# Nanobody mutants against a MutS_I domain-containing protein from Desulfonema magnum

Target, the MutS_I domain-containing protein (possibly a single domain of it): MLLTVPPFPVKLVTRYNELKQEAPDCVLLMQVGAFMQVMNDDARAVSEITGLKLQMFGDADDPVVLGGFPKSGMDKYVGRLVRAGRSVAIAPPG

Starting binder, a nanobody of 114 residues: QVQLQESGGGLVQAGGSLRLSCAASGSIDYDATMGWYRQAPGKQREFVAISYLAQTHEAGSVKGRFTISRDNAKNTVYLQMNSLEPEDTAVYYCNVFYLGEEYWGQGTQVTVSA

Folding the sequences together gives this model.
């Protein structure tokens, strides 16, 4: 059953994509408030490796896939990603 | 399962303020999407505001007057409604999306008198 896709502003997605161009081979963790967030292909990769739950937003034609975890969980998530062979880049609060 | 309890609605004069609360209980955590919709008599339900993690978004018609906020320790979302207008009169519904399931509150009536 298809669920409603809630609306969401795209500003942070644009910033995420810009930062991602500087570290294309890394999983980018972007800090937003007390949370580390991942988007789109990186969100899917983190979910596959760690079980991180994801949420889809925006337009069905161009959805944004987001996930995140508290900054206090950074060592746990980064450790799992590195063990799985992924490089991690961290963008501090904007 | 998630249960939602809304509070804070009521009757207020134009220009006044109200703060709505929606407390979520059950199997819910910080990564739930929580928000507010409203429905005026004879109109379709419309989006008001949404919160996911630390990101928020308010509908253009209420931006600058309404602010969504969230207390993850209490699994509670708030809607601060300032500069209320008669056109804001509606039943306000809490909405939660979590783990592929969508939940709705029973609604709380907000009535703004001229």
């Amino acid at each position: 059953m298809l669920l409603t896709v809630p609306p969401f502003p795209v500003k942070l997605v644009t910033r995420y994509n810009e930062l991602k161009q500087e570290a294309p081979d890394c999983v980018l963790l972007m800090q937003v408030g007390a949370f580390m967030q991942v988007m789109n292909d990186d969100a899917r990769a983190v979910s596959e490796i760690t079980g991180l739950k994801l949420q889809m937003f925006g337009d069905a034609d161009d959805p944004v896939v987001l996930g995140g975890f508290p900054k206090s969980g950074m060592d746990k998530y980064v450790g799992r990603l590195v063990r799985a062979g992924r490089s991690v880049a961290i963008a501090p609060p904007g | 399962q998630v249960q939602l309890q809304e509070s804070g609605g009521g009757l207020v004069q134009a220009g006044g303020s109200l703060r709505l609360s929606c407390a979520a209980s059950g199997s819910i955590d910080y990564d739930a999407t929580m928000g507010w919709y409203r429905q005026a008599p004879g109109k379709q339900r419309e989006f008001v505001a949404i919160s996911y993690l630390a990101q928020t978004h308010e509908a253009g018609s209420v931006k600058g007057r309404f602010t969504i906020s969230r207390d993850n320790a209490k699994n509670t979302v708030y809607l601060q409604m300032n500069s209320l207008e008669p056109e804001d009169t509606a039943v306000y519904y809490c909405n939660v999306f979590y783990l592929g399931e969508e939940y709705w509150g029973q609604g709380t009536q907000v009535t703004v008198s001229a």

The site combines the target's proline-rich N-terminal loop (Leu3 to Pro9), helical Leu12, loop residues Lys53 and Pro70's neighbouring strands, which present Val32, Phe35, Gln37, Gln55, Phe57 and Leu66 to Pro70. All structures and outcomes here are computational predictions, and none comes from an assay. Numbering is sequential along each chain, without an antibody scheme. Each mutant is compared with the parent, the best design up to that point.

1. The binder bearing tyrosine 30 to asparagine in CDR1 and glutamate 101 to arginine in CDR3 is predicted to engage the target far less tightly than the parent. Tyr30 had rested against target Phe35 and Pro70, while Glu101 only grazed target Leu3. The mutant has no reliable placement. Losing the ring is a plausible cause, although the mutations are not separated.

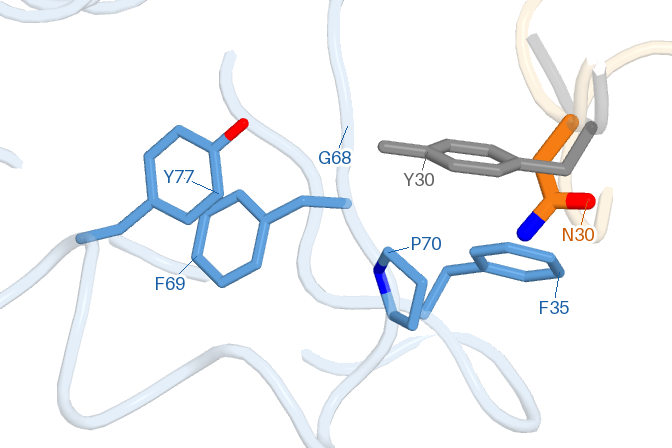
Tyrosine 30 to asparagine, overlaid on the parent's pose near target Phe35 and Pro70, with the old side chain gray, the new one orange and target residues blue. Dashes in these pictures mark polar contacts in a single prediction; only those that persist from model to model count as bonds in the text.

2. With threonine 33 to serine in CDR1 and asparagine 95 to arginine in CDR3, predicted binding improves. Ser33 keeps the hydrogen bond to target Gln55. Asn95 had no stable contact, whereas the longer Arg95 lies along target Thr4 and hydrogen-bonds to its backbone. The binder's Asp31 and Phe97 also gain backbone bonds to target Gln55, and its Glu102 meets target Leu3. Both mutations are carried forward.

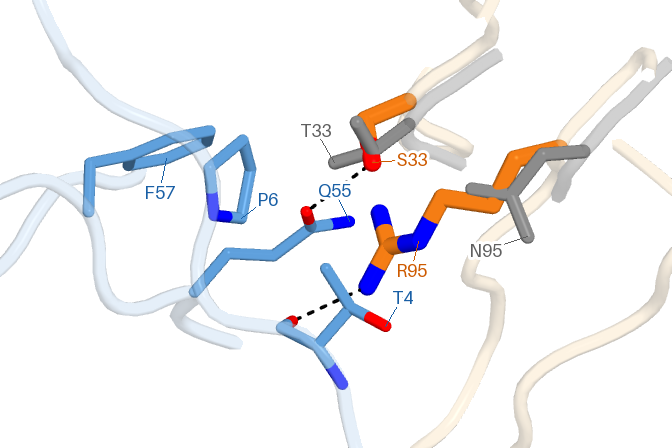
Threonine 33 to serine and asparagine 95 to arginine, with target Thr4, Pro6 and Gln55.

3. Tyrosine 52 to histidine in CDR2, together with phenylalanine 97 to tryptophan in CDR3, leaves a much weaker predicted binder. His52 still touches target Phe57 and Leu66 but no longer Gln55. Trp97 trades target Leu3 and Gln55 for Pro6, and the binder's Ser33 loses its hydrogen bond. The damage seems to centre on target Gln55.

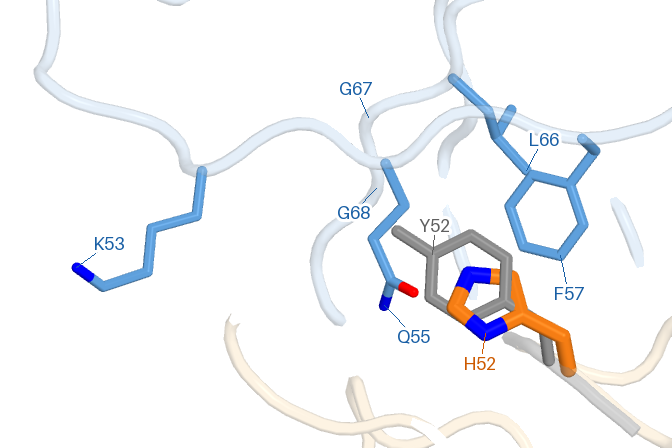
Tyrosine 52 to histidine, with target Gln55, Phe57 and Leu66.

4. The tyrosine 30 to serine substitution greatly reduces predicted affinity. In this parent, Tyr30 covers target Phe35, Phe69 and Pro70, while Ser30 reaches only Phe35. The binder's Ile50 also parts from target Phe57. This lone mutation suggests that the aromatic and proline patch needs a large ring over it.

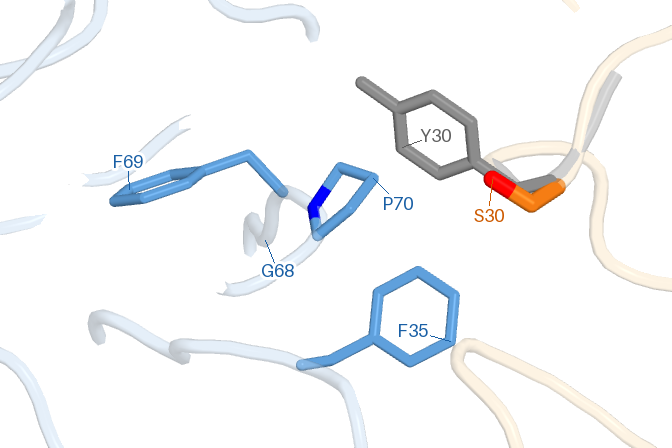
Tyrosine 30 to serine, with target Phe35, Phe69 and Pro70.

5. When leucine 53 to aspartate and glutamine 55 to histidine in CDR2 join leucine 99 to aspartate in CDR3, predicted affinity falls sharply. No dependable pose emerges. Leu53 had fitted against target Phe35, Gln37, Gly67 and Gly68, the binder's Gln55 against target Phe8, Leu12, Val32 and Gln37, and Leu99 against target Lys53. Burying a charge at position 53 may be costly, but that effect is not isolated.

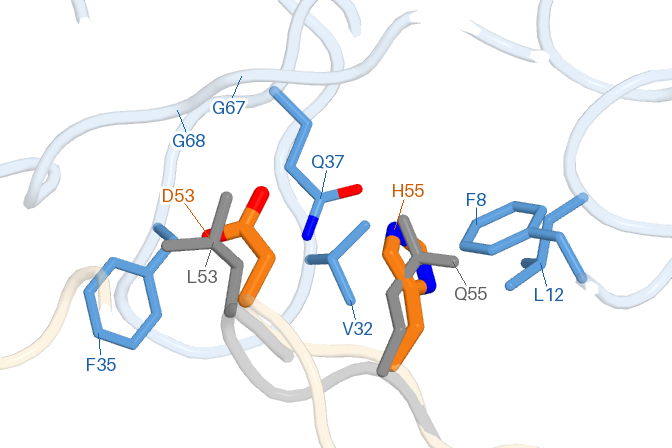
Leucine 53 to aspartate and glutamine 55 to histidine, overlaid on the parent's pose near target Phe8, Phe35 and Gln37.

6. On changing phenylalanine 97 to threonine, predicted binding goes down. The backbone hydrogen bond to target Gln55 survives, but the short side chain loses the ring's packing against target Leu3 and Gln55. The ring therefore appears to contribute in its own right.

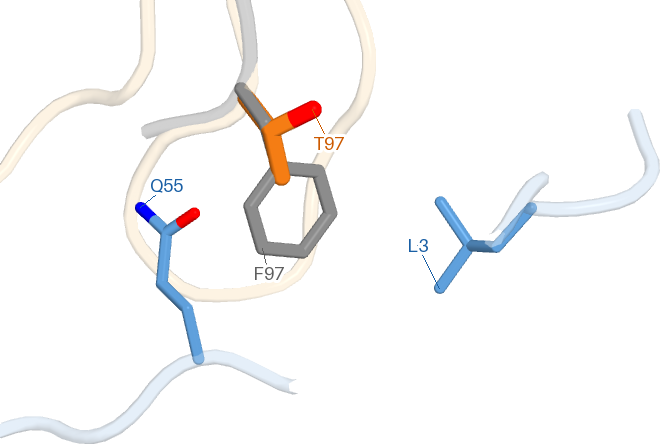
Phenylalanine 97 to threonine, with target Leu3 and Gln55.

7. The binder bearing tyrosine 52 to aspartate and phenylalanine 97 to tryptophan is expected to engage the target far less tightly than the parent. Its position on the target is unresolved. Both original rings had touched target Gln55, and a carboxylate probably suits the nonpolar target Phe57 and Leu66 beside position 52 poorly. Trp97 may share the blame.

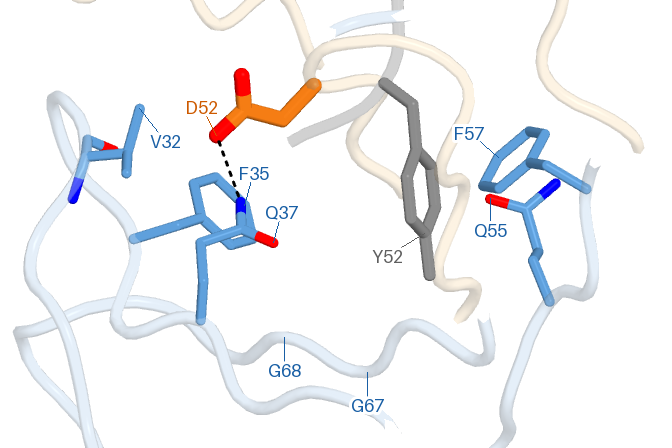
Tyrosine 52 to aspartate, with target Gln55, Phe57 and Gly67.

8. With serine 33 to glycine, glutamate 101 to aspartate and glutamate 102 to aspartate, predicted binding deteriorates greatly. Gly33 has no hydroxyl to offer target Gln55. Glu102 had touched target Leu3 and hydrogen-bonded to Thr4, contacts the shorter Asp102 fails to hold. Position 101 has no stable contact in either form. The binder shifts, and CDR2 loses some packing with target Phe8, Val32 and Gln37.

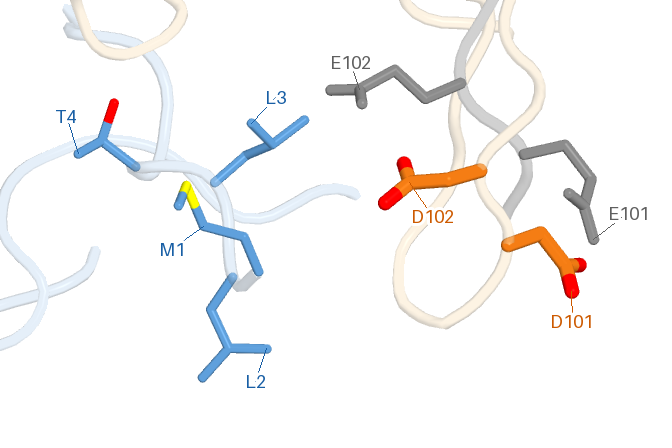
Glutamates 101 and 102 to aspartate, with target Leu2, Leu3 and Thr4.

9. Glutamine 55 to methionine makes the nanobody a stronger predicted binder. The glutamine had hydrogen-bonded to target Gln37 amid mostly nonpolar neighbours. Met55 gives up that bond and target Val32, keeps target Phe8 and Leu12, and adds Pro9 and Phe57. A flexible hydrophobic chain apparently suits this pocket better, even though the binder's Ile50 and Leu53 lose some packing. This mutant becomes the parent.

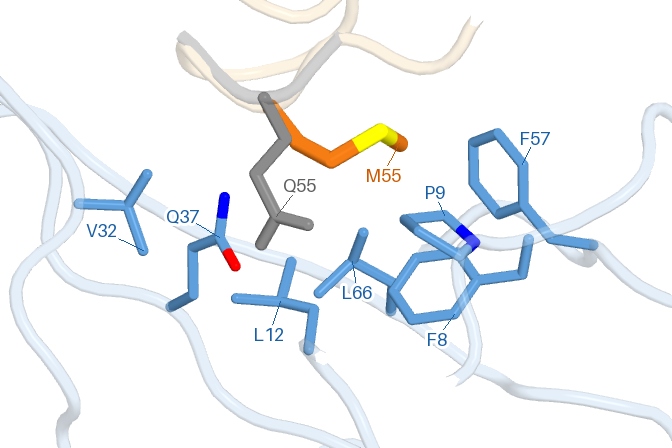
Glutamine 55 to methionine, with target Phe8, Pro9, Leu12 and Phe57.

10. The paired substitutions tyrosine 52 to leucine and leucine 53 to methionine greatly reduce predicted affinity. The mutant cannot be placed with confidence. Both positions stay hydrophobic, so shape may matter too: a flat ring against target Phe57 and Leu66, or a branched chain against target Phe35, Gly67 and Gly68.

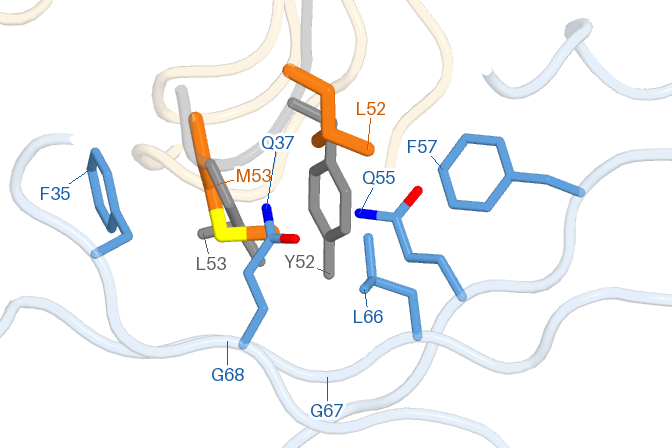
Tyrosine 52 to leucine and leucine 53 to methionine, with target Phe35, Phe57 and Leu66.

11. When arginine 95 is changed to leucine, predicted affinity falls. Leu95 still touches target Thr4, but its side chain cannot hydrogen-bond to that backbone. The binder's Asp31 and Phe97 lose their backbone bonds to target Gln55, which had appeared in mutant 2. Arg95 thus seems to steady the interface beyond its own contact.

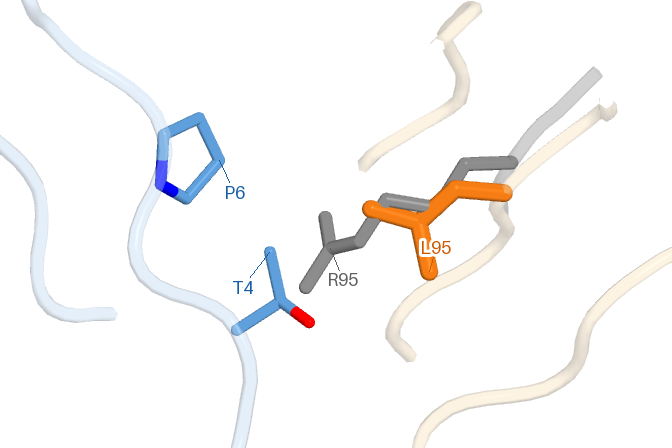
Arginine 95 to leucine, with target Thr4 and Pro6.

12. With aspartate 31 to threonine in CDR1 and glutamate 102 to glutamine, predicted binding stays about the same. Position 31 bonds to target Gln55 through its backbone, which threonine preserves. Gln102 keeps target Leu3 and the Thr4 backbone, exchanging the Thr4 side-chain bond for one to the Leu2 backbone. Neither charge appears essential, and the parent is retained.

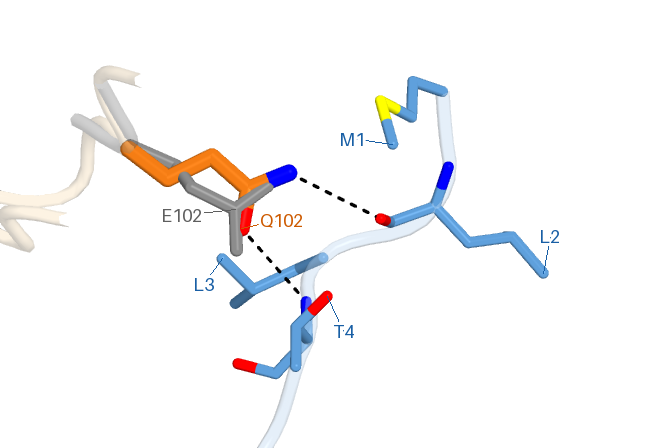
Glutamate 102 to glutamine, with target Leu2, Leu3 and Thr4.

13. The binder bearing alanine 32 to asparagine in CDR1 is predicted to engage the target less tightly than the parent. Either residue only brushes target Gln55, so direct contacts do not explain the result. Elsewhere, the backbone bond to target Gln37 moves from the binder's Leu53 to Ala54, and some packing with target Phe35 and Leu3 disappears, hinting at an indirect effect.

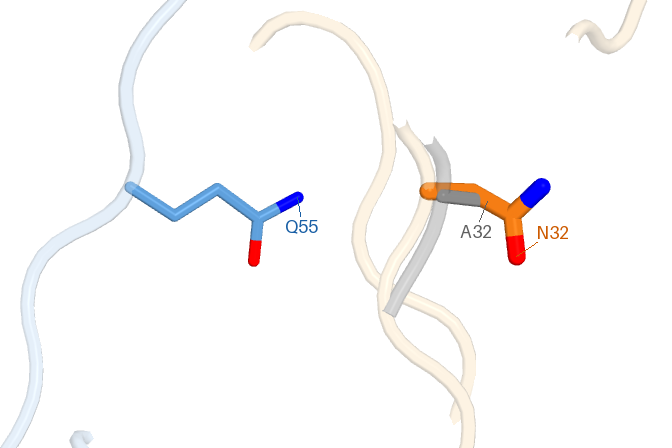
Alanine 32 to asparagine, with target Gln55.

14. With tyrosine 52 to phenylalanine, alanine 54 to glycine in CDR2 and glutamate 101 to aspartate, predicted binding improves. Phe52 keeps target Gln55, Phe57 and Leu66, so the hydroxyl seems dispensable. Gly54 only skims target Val32 and Phe35, where alanine had packed, and Asp101 makes no stable contact. The contacts do not explain the gain, and no single mutation can be credited. All three are carried forward.

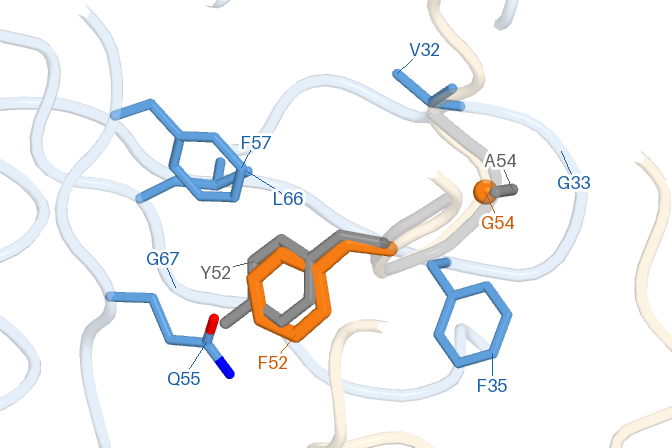
Tyrosine 52 to phenylalanine and alanine 54 to glycine, with target Val32, Phe35, Phe57 and Leu66.

15. Serine 33 to leucine, with glycine 100 to arginine in CDR3, leaves a much weaker predicted binder. Leu33 replaces the hydrogen bond to target Gln55 with packing against target Pro6 and Phe57. Arg100 loses the glycine's faint contact with target Leu3. The binder's Tyr37, Phe47 and His57 also lose contacts along the target's N-terminal loop, perhaps because added bulk pushes it away.

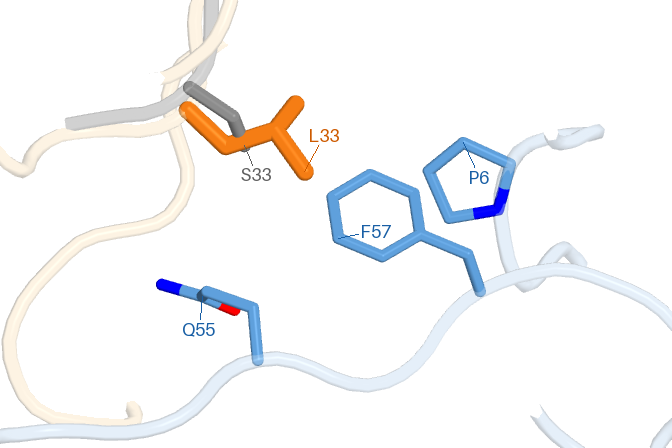
Serine 33 to leucine, with target Pro6, Gln55 and Phe57.

16. Combining tyrosine 30 to aspartate, histidine 57 to tyrosine in CDR2 and glutamate 102 to arginine greatly reduces predicted affinity. The binder adopts a different pose. Tyr57 meets target Leu3, whereas His57 had lain along target Pro7 to Pro9. Asp30 and Arg102 form salt bridges with target Arg44 and Asp61, respectively, which apparently cannot make up for the original contacts.

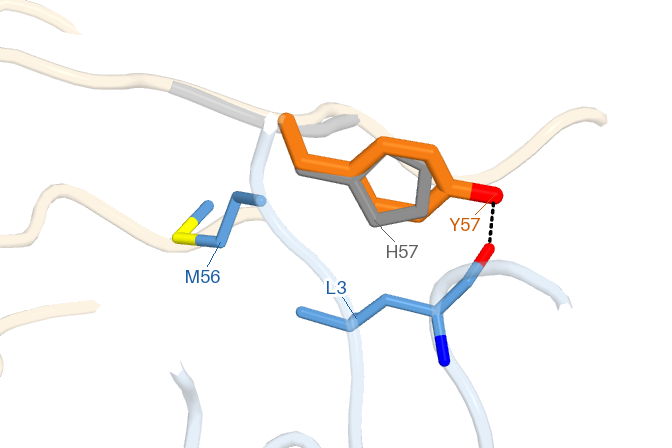
Histidine 57 to tyrosine near target Leu3 and Met56, with the parent overlaid on the mutant's pose.

17. When phenylalanine 97 to tryptophan and glycine 100 to alanine enter the binder, predicted affinity falls steeply. Trp97 still touches target Gln55 but loses its backbone bond there, and neither new residue holds target Leu3. The binder's Asp31 and Glu102 also lose hydrogen bonds. Every Trp97 mutant so far fares badly, suggesting an oversized ring, although each carries another mutation.

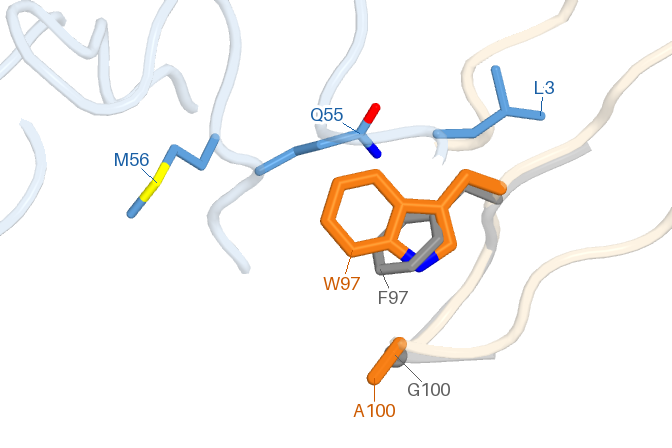
Phenylalanine 97 to tryptophan and glycine 100 to alanine, with target Leu3 and Gln55.

18. On changing tyrosine 30 to histidine, predicted binding goes down sharply. His30 keeps target Phe35 and Pro70 but misses Phe69. A smaller, more polar ring thus seems insufficient, consistent with the serine, asparagine and aspartate mutants at this position.

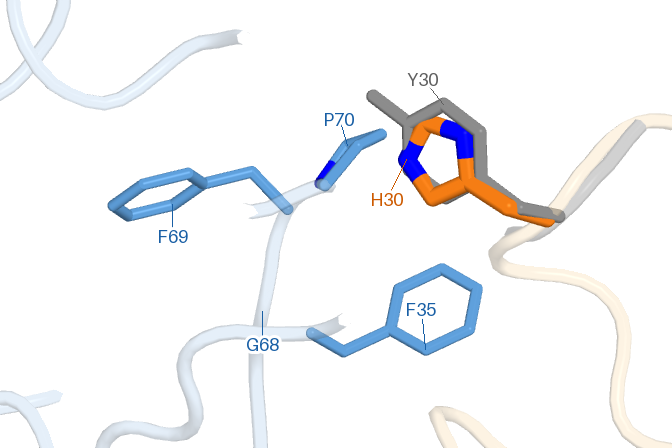
Tyrosine 30 to histidine, with target Phe35, Phe69 and Pro70.

19. The binder bearing serine 33 to valine, phenylalanine 52 to tyrosine and glycine 54 to tyrosine is predicted to engage the target far less tightly than the parent. No convincing pose is found. Tyr52 was accommodated in earlier parents, so suspicion falls on Val33, whose side chain cannot hydrogen-bond to target Gln55, and Tyr54, which may crowd target Val32 and Phe35.

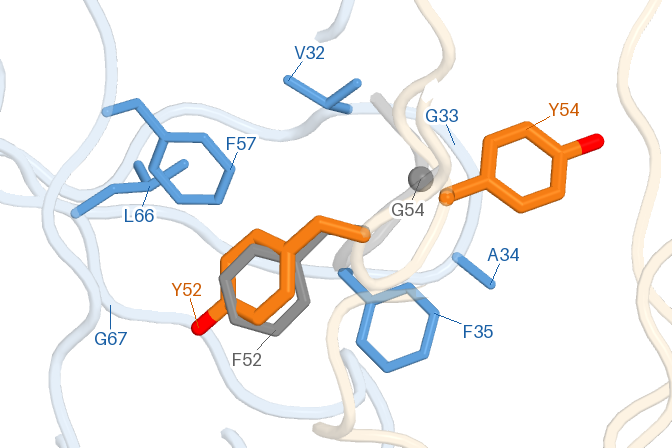
Phenylalanine 52 to tyrosine and glycine 54 to tyrosine, with target Val32, Phe35 and Phe57.

The best design overall is mutant 14, which differs from the start at Ser33, Phe52, Gly54, Met55, Arg95 and Asp101. Its interface is modelled with confidence, and its predicted binding is far better than that of the starting nanobody.

Final sequence: QVQLQESGGGLVQAGGSLRLSCAASGSIDYDASMGWYRQAPGKQREFVAISFLGMTHEAGSVKGRFTISRDNAKNTVYLQMNSLEPEDTAVYYCRVFYLGDEYWGQGTQVTVSA

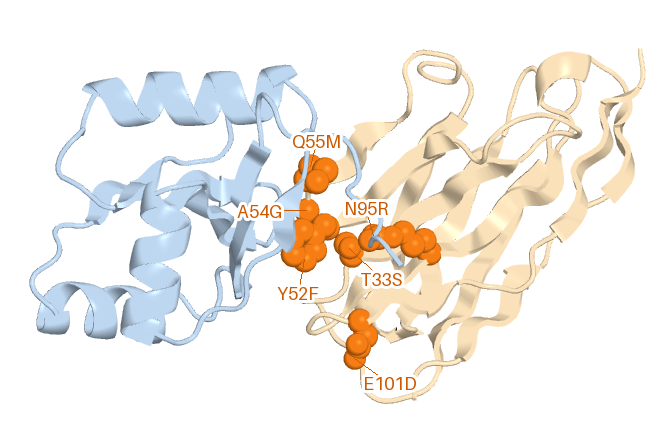
The final complex, with the target pale blue, the binder pale orange and side chains that differ from the start as orange spheres.

For this target, the predictions favor well-fitted hydrophobic side chains on the nonpolar patches. These are binder Tyr30 over target Phe35, Phe69 and Pro70; Phe52 or Tyr52 against target Phe57 and Leu66; Met55 among target Phe8, Pro9, Leu12 and Phe57; and Phe97 against target Leu3 and Gln55. Binder Leu53 beside target Phe35 and His57 along target Pro7 to Pro9 also look worth keeping, though neither is tested alone.

The favored polar contacts centre on target Gln55 and Thr4. Gln55 takes a small hydroxyl side chain at binder position 33 and backbone bonds from positions 31 and 97. Thr4 takes Arg95 and a long polar residue, glutamate or glutamine, at 102.

The predictions argue most directly against smaller polar residues at binder positions 30 and 97, asparagine at 32 and leucine at 95. Combined mutants also caution against tryptophan at 97, aspartate at 52 or 53, loss of the hydroxyl at 33, and added bulk at 54 or 100.